The binder covered a patch of the DUF2691 domain-containing protein from Solibacillus where strands and adjoining loops present a mix of aromatic, aliphatic, polar and acidic side chains.

Target sequence: MRGLSFEIPNQHGRYLYEILEAIDIRAYFWKSEAEEAYYIENNQLDEAMFPQPYTYTGEELYNRISVKDYYVLFTDLKAFKDKLHVQDIATYEEFLNCQCEIVLLIVDSAYVTIYVKDQHVTERIYRKAVQNRYENIVYITDENDLRTTLTSF

The starting design was a helical minibinder of 69 residues, for which no reliable placement on the target was predicted.

Starting sequence: SAEVERQIAETAAKIEEVLKSLPEEHRKRFERLKAMYEEAVKDKEHALTGSQVFLLRLRIFYRELKKLQ

The two are predicted to dock like this:
């Protein structure tokens, strides 16, 4: 069991918050790569949510994703329990061999892929996705995983 | 806006040129992007945002294609 995939609506909202509120966001440090996600102001794309690569505390990430509406084209967020273990990860083998606990990828504004080491976390996210009525919720396994890299591109 | 539309046309032209030298699967990706845009602009409440999003998607797609050359 590697994680989950599902589809969110292709529209603005607070989908990062909706997905991640299934877990204790504040318990992790979140490595953000160069993202394409923008806050919405006056029915237009406004400031970038994640203007450059950075590692957020859980509190900082929570504040960025929980208040204003935004539009996500791509995101690549990786969760670590210890800031000292934050590192670049490009493959599933690298994910397995480091201290990263969660990889959240969104592609094309709608396609969510989440890799998770802790199955209790996987089940919480699954139940949240069902509750939010997201489409095509599927467990990711060694057999069905079509991804070649753990990046939003 | 007229500037966004101009930049869409300019970026789309660059993509067309790059696609000539790439596998057909990338043209299918381009056609899907255009279809998404056409669907998005049918919603008048989101038409302006739809054009901005399309321009961003074209720029990202163009950068990705250039890495393949």
């Amino acid at each position: 069991m590697r994680g989950l995939s599902f589809e969110i609506p292709n529209q603005h909202g607070r989908y990062l918050y909706e997905i991640l509120e299934a877990i204790d966001i504040r318990a992790y440090f979140w490595k953000s790569e160069a993202e394409e996600a923008y806050y919405i102001e006056n029915n237009q794309l406004d400031e970038a949510m994640f203007p450059q690569p950075y590692t957020y505390t859980g509190e900082e990430l929570y504040n960025r994703i929980s208040v204003k509406d935004y539009y996500v084209l791509f995101t690549d967020l990786k969760a670590f329990k210890d800031k000292l273990h934050v590192q670049d990860i490009a493959t599933y083998e690298e994910f397995l061999n480091c201290q990263c606990e969660i990889v959240l990828l969104i592609v094309d504004s709608a396609y969510v892929t989440i890799y998770v080491k802790d199955q209790h976390v996987t089940e919480r996210i699954y139940r949240k996705a069902v509750q939010n009525r997201y489409e095509n919720i599927v467990y990711i396994t060694d057999e069905n995983d079509l991804r070649t890299t753990l990046t939003s591109f | 806006s007229a500037e966004v539309e101009r930049q869409i046309a300019e970026t789309a032209a660059k993509i067309e040129e790059v696609l000539k030298s790439l596998p057909e699967e990338h043209r299918k990706r381009f056609e899907r992007l255009k279809a998404m845009y056409e669907e998005a602009v049918k919603d008048k409440e989101h038409a302006l945002t739809g054009s901005q999003v399309f321009l961003l998607r074209l720029r990202i797609f163009y950068r990705e294609l250039k890495k393949l050359q």

All structures and outcomes here were computed, so each verdict describes a modelled interface that no experiment has checked.

## Candidate 1: positions 52 and 60

The pair p.Gln52His + p.Ile60Tyr left the score about level with that of the starting design. Both substitutions put rings on the binder's third helix, one replacing an amide and the other a branched hydrocarbon. The binder lacked a dependable pose before and after, so there were no contacts to compare. The starting design remained the running best.

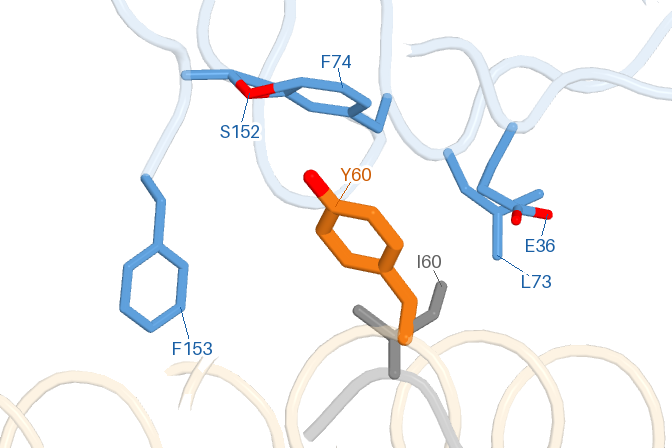
Binder substitution p.Ile60Tyr near target Glu36, Phe74 and Phe153, with the old side chain in gray, the new one in orange and the target's residues in blue. The close-ups each come from a single predicted structure, whose polar contacts are dashed; some don't hold up in repeat predictions, and the text doesn't count them.

## Candidate 2: positions 45 and 60

Combining p.Glu45Asn + p.Ile60Tyr was predicted to be harmless but no real help. Here the tyrosine came with the removal of a negative charge from the binder loop before the third helix. Placement stayed uncertain, and neither substitution was kept.

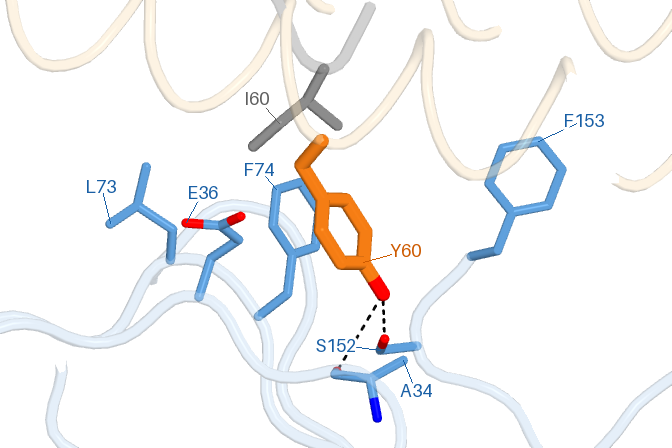
Binder substitution p.Ile60Tyr with target Ala34, Glu36, Leu73, Phe74, Ser152 and Phe153.

## Candidate 3: position 53

On its own, p.Val53Met made essentially no difference to the score. It exchanged a short, branched side chain on the third helix for a longer, flexible one that was also nonpolar. The model still could not settle where the binder sat, and the starting design stayed in place.

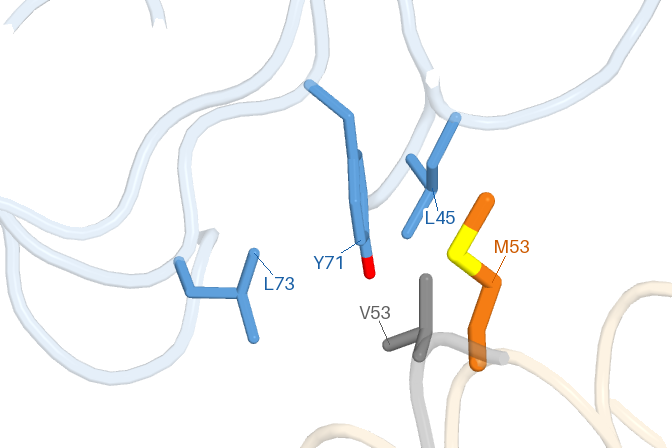
Binder substitution p.Val53Met beside target Leu45, Tyr71 and Leu73.

## Candidate 4: position 57

With p.Arg57Ile, the design was far superior by the score. The binder now took a well-defined position, in which Ile57 on the third helix lay against target Leu73, Phe74 and Asp108.

Target Leu73 and Phe74 offer a hydrophobic strand surface. A long, charged arginine would probably have been costly to bury there, even with an aspartate nearby, whereas isoleucine could cover it without that penalty. This is an inference, since the arginine had no trustworthy contacts to inspect. The candidate became the running best, and Ile57 was carried forward.

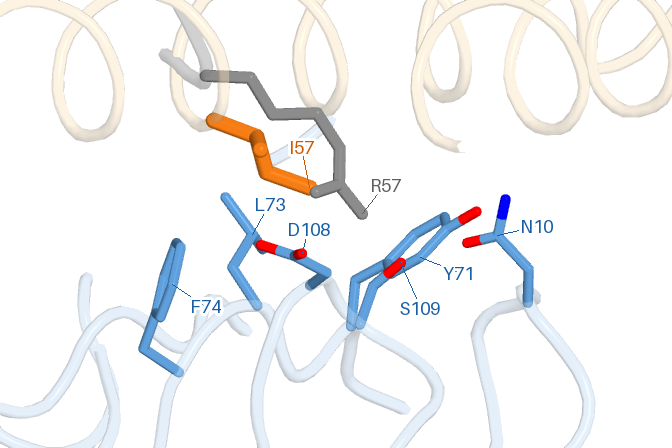
Binder substitution p.Arg57Ile among target residues including Leu73, Phe74 and Asp108.

## Candidate 5: positions 29 and 33

Together, p.Arg29His + p.Leu33Thr were predicted to be very harmful. In the running best, these second-helix residues both met target Asp108: Arg29 formed a salt bridge with it while leaning on target Phe153, and Leu33 rested against it. The histidine and threonine each hydrogen-bonded to Asp108 instead.

Binder Arg32 also lost its salt bridge to Asp108, Ile57 lost touch with the same residue, and Thr49 left target Gln44. Binder Tyr37 gained contact with target Asn10 and hydrogen bonds to the backbone of Asp108 and Ser109. Neutral hydrogen bonds apparently made a poor replacement for charge pairing, though the blame cannot be divided between the substitutions. Both were dropped.

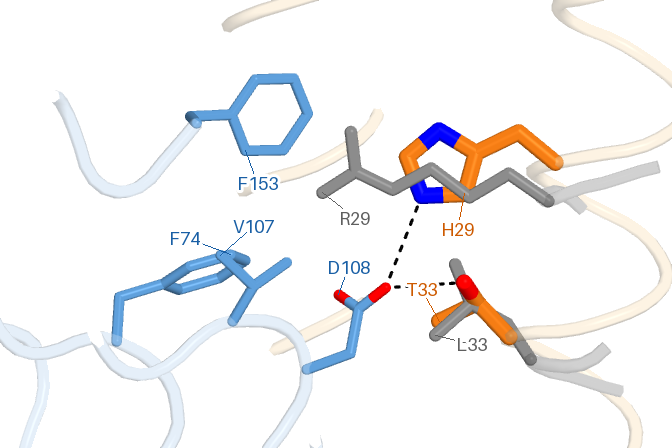
Binder substitutions p.Arg29His + p.Leu33Thr with target Phe74, Val107, Asp108 and Phe153.

## Candidate 6: positions 53 and 64

The candidate carrying p.Val53Trp + p.Glu64Asp was far inferior by the score. Binder Val53 had nestled against target Leu45, Tyr71 and Leu73, while Glu64, further along the third helix, lay on target Phe153. After the change, no reliable pose remained. Tryptophan may have been too bulky for the valine's space, or aspartate too short to reach the phenylalanine, and the pair was set aside.

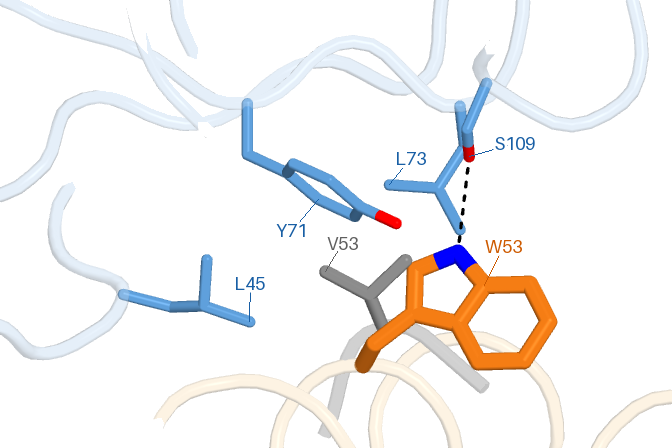
Binder substitution p.Val53Trp next to target Leu45, Tyr71, Leu73 and Ser109.

## Candidate 7: positions 53 and 60

The combination p.Val53Met + p.Ile60Leu was predicted to be harmful. Binder Met53 touched the same target residues as the valine had: Leu45, Tyr71 and Leu73. Leu60 kept the isoleucine's contacts with target Glu36 and Phe74 but no longer reached Phe153, while binder Thr49 picked up target His12. The lost aromatic contact or crowding by the longer methionine could account for the decline. The running best did not change.

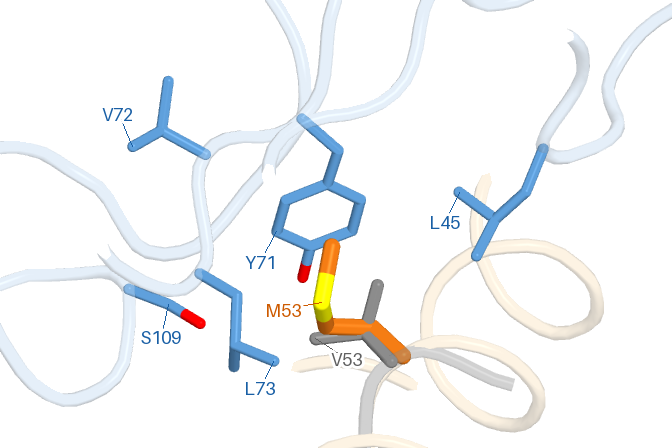
Binder substitution p.Val53Met with target Leu45, Tyr71, Val72, Leu73 and Ser109.

## Candidate 8: position 64

By the score, p.Glu64Met was far inferior to the running best. The glutamate had rested against target Phe153, and with methionine the binder could no longer be placed with confidence. Methionine usually suits an aromatic neighbour, so that contact does not explain the result. Glu64 was retained.

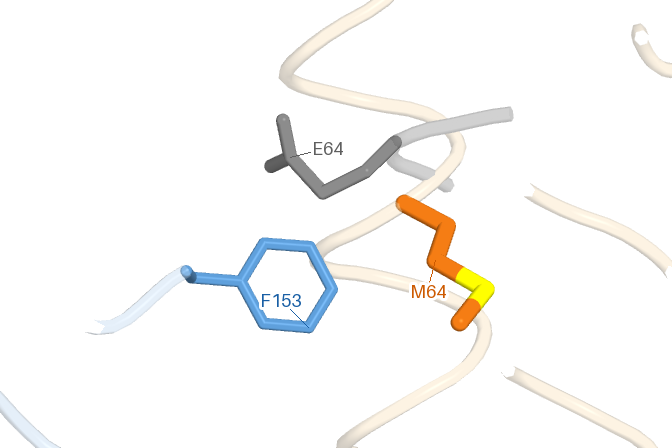
Binder substitution p.Glu64Met beside target Phe153.

## Candidate 9: positions 45 and 46

The loop substitutions p.Glu45Gln + p.His46Thr were predicted to be strongly harmful. Binder Glu45 had only grazed target Asn43, as His46 had target Gln11 and His12, and their replacements did the same. Elsewhere, binder Met36 gained contact with target Asp108, and Thr49 lost contact with target Gln44. Such modest changes hardly account for so large a drop. The original loop was kept.

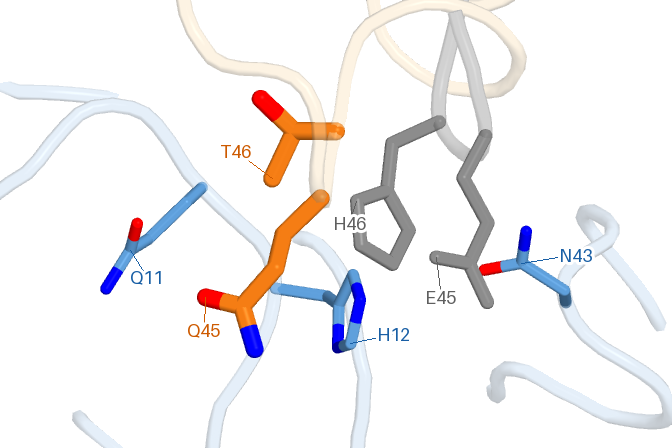
Binder substitutions p.Glu45Gln + p.His46Thr near target Gln11, His12 and Asn43.

## Candidate 10: position 33

Introducing p.Leu33Lys gave a design that was greatly inferior by the score. Where the leucine had simply lain against target Asp108, the lysine formed a salt bridge with it. However, the binder shifted, its Arg29 and Arg32 both lost their salt bridges to Asp108, and Arg29 came away from target Phe153.

New contacts from binder Met36 to target Asp108 and from binder Tyr37 to target Ser109 did not compensate. The lysine seems to have competed with the arginines for an acid that was already paired, illustrating how an added salt bridge can displace existing ones. Leu33 stayed.

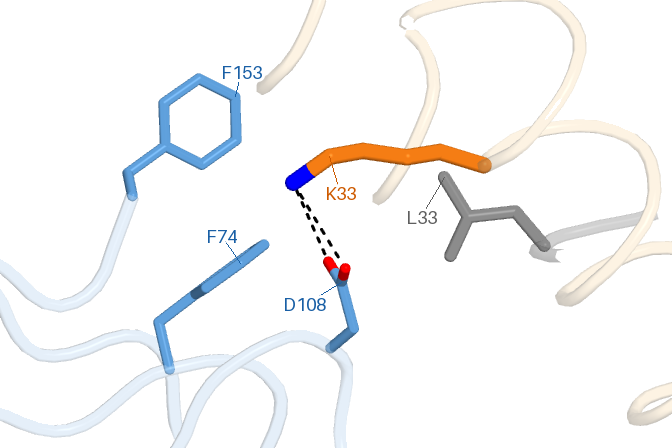
Binder substitution p.Leu33Lys with target Phe74, Asp108 and Phe153.

## Candidate 11: positions 29 and 64

The prediction for p.Arg29Ile + p.Glu64Leu was that the pair would be very harmful. Both original binder residues had touched target Phe153, and Arg29 had also paired with target Asp108. With hydrocarbons in their place, the pose became uncertain. Losing the salt bridge is a plausible cause, but a nonpolar residue at position 64 had been enough to unsettle candidate 8. Neither substitution went forward.

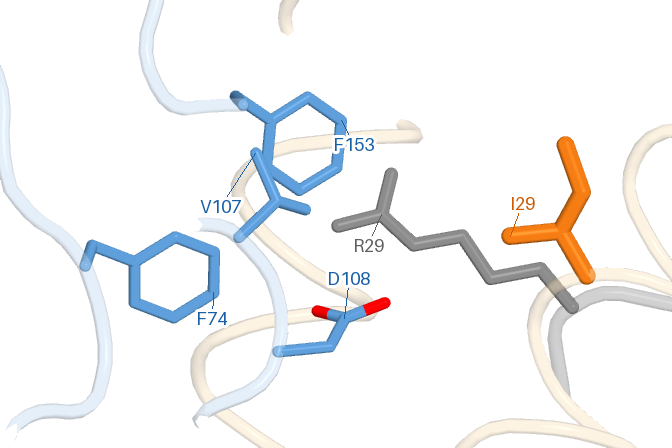
Binder substitution p.Arg29Ile, overlaid on the earlier design's pose, with target Phe74, Val107, Asp108 and Phe153.

## Candidate 12: positions 29 and 52

With p.Arg29Trp + p.Gln52Tyr, the candidate came out far inferior by the score. Binder Gln52 had lain against target Leu45 and hydrogen-bonded to its backbone, a geometry that a rigid tyrosine might not reproduce. Tryptophan, meanwhile, could not supply the charge that Arg29 had offered target Asp108. Either change may explain why no credible pose emerged, and both were discarded.

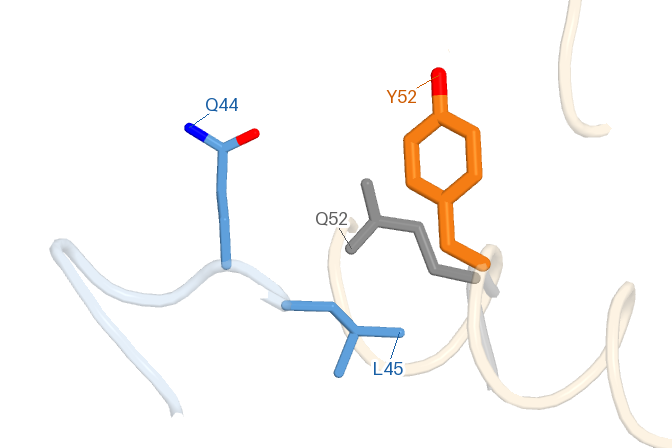
Binder substitution p.Gln52Tyr, superimposed on the earlier design's pose, beside target Gln44 and Leu45.

## Candidate 13: positions 53 and 60

The pair p.Val53Gly + p.Ile60Arg was predicted to be helpful. Binder Ile60 had made only packing contacts, with target Glu36, Phe74 and Phe153. Arg60 gave up Phe153 but stayed against Phe74, formed a salt bridge with Glu36 and hydrogen-bonded to target Ser152. Arginine suits such a mixed site because its hydrocarbon stem can lie on a ring while its charged tip reaches polar groups.

Gly53 only brushed target Leu45, Tyr71 and Leu73, which the valine had covered. Yet binder His46 now rested on target Gln11, and Thr49 gained target His12 and Leu45, so removing the side chain may have let that end of the helix settle closer. Neither substitution was tested alone, and both were carried forward in the new running best.

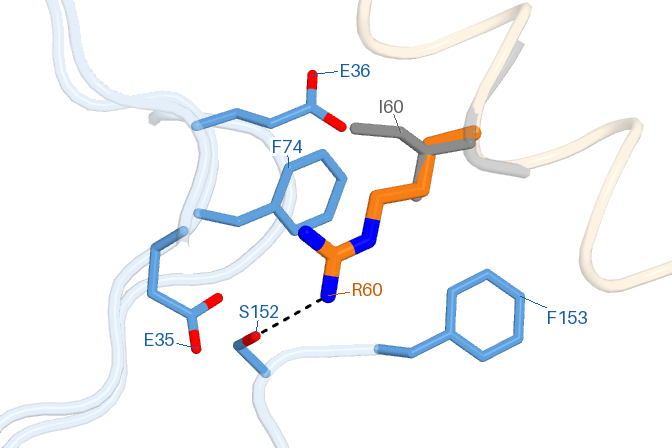
Binder substitution p.Ile60Arg among target Glu35, Glu36, Phe74, Ser152 and Phe153.

## Candidate 14: position 49

Against the new running best, p.Thr49Ile was far inferior by the score. Binder Thr49, near the beginning of the third helix, had fitted among target His12, Gln44 and Leu45. Isoleucine is similarly branched but larger and has no hydroxyl, and it left the binder without a dependable placement. This partly polar niche probably could not accommodate the extra hydrocarbon, and Thr49 was kept.

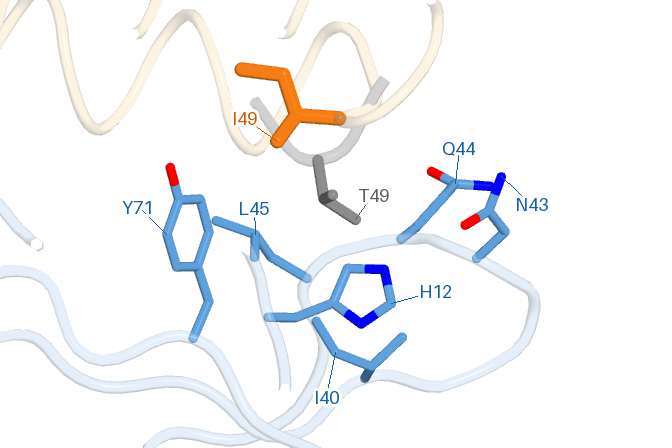
Binder substitution p.Thr49Ile, laid over the earlier design's pose, with target residues including His12, Gln44 and Leu45.

## Candidate 15: positions 29 and 60

In combination, p.Arg29Asp + p.Arg60Asn were predicted to be severely harmful. Binder Arg29 had paired with target Asp108, and Arg60 with target Glu36. Aspartate would bring like charges together, while asparagine is neutral and probably too short to span target Phe74, Glu36 and Ser152. The pose became unreliable, consistent with a need for charge pairing at one or both sites, and the arginines stayed.

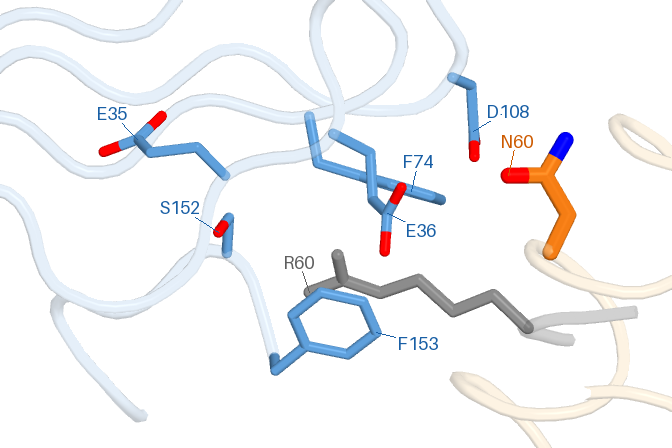
Binder substitution p.Arg60Asn near target residues including Glu36, Phe74 and Ser152.

## Candidate 16: position 64

The substitution p.Glu64Phe was predicted to be harmless, ranking about level with the running best. Phenylalanine lay against target Phe153 as the glutamate had, while binder Arg60 lost its salt bridge to target Glu36. Contact between the rings may have offset that loss. Because the background differed from that of candidate 8, this does not establish that phenylalanine suits the position better than methionine. It was not adopted.

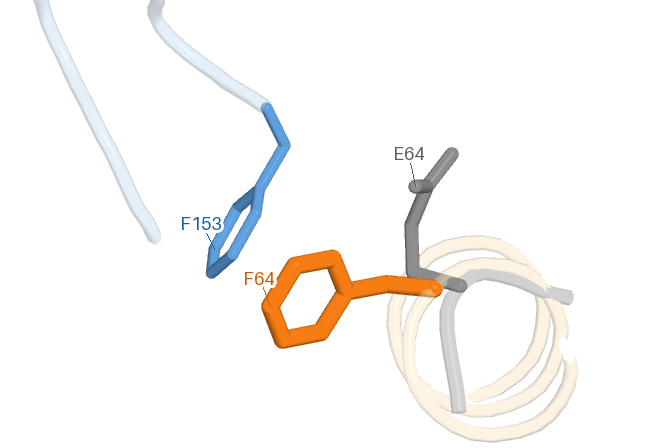
Binder substitution p.Glu64Phe beside target Phe153.

## The resulting design

The overall best was candidate 13, which carried p.Val53Gly + p.Arg57Ile + p.Ile60Arg relative to the start. It was far superior to the starting design by the score, and its interface was predicted with confidence.

Final sequence: SAEVERQIAETAAKIEEVLKSLPEEHRKRFERLKAMYEEAVKDKEHALTGSQGFLLILRRFYRELKKLQ

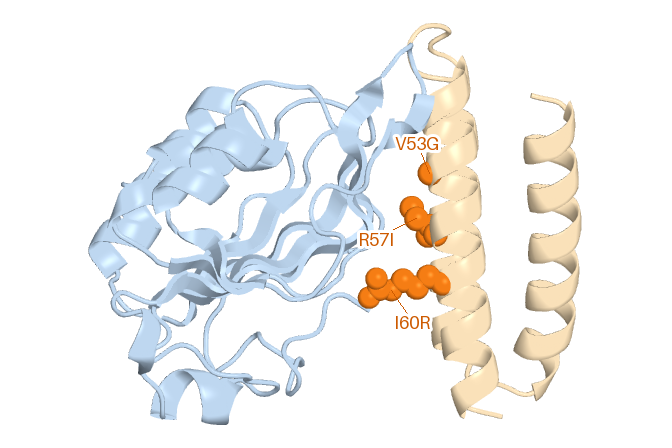
The whole final complex, with the target in pale blue, the binder in pale orange and the side chains that differ from the start as orange spheres.

## What the predictions favored

The predictions favored a third helix with a nonpolar centre: binder Ile57 on target Leu73 and Phe74, beside Leu56 on target Tyr38 and Leu73. Around it, they favored positive charges facing the target's acids, with binder Arg29 at Asp108 and binder Arg60 and Arg63 at Glu36. Arginine at position 60 was favored together with glycine at 53.

At one end of that helix, small, polar Thr49 fitted among target His12, Gln44 and Leu45, and the amide of binder Gln52 bonded to the Leu45 backbone. At the other, binder Phe61 and Glu64 covered target Phe153. On the second helix, Leu33 met target Asp108, while Arg32 and Met36 lay on target Tyr111. The roles of binder positions 32, 36, 56, 61 and 63 rest on modelled contacts alone, as none was varied.

The clearest things to avoid for predicted binding were arginine at binder position 57, lysine at 33, isoleucine at 49 and methionine at 64. Paired substitutions also argued, less directly, against replacing Arg29, enlarging residue 53 or altering the binder loop at 45 and 46.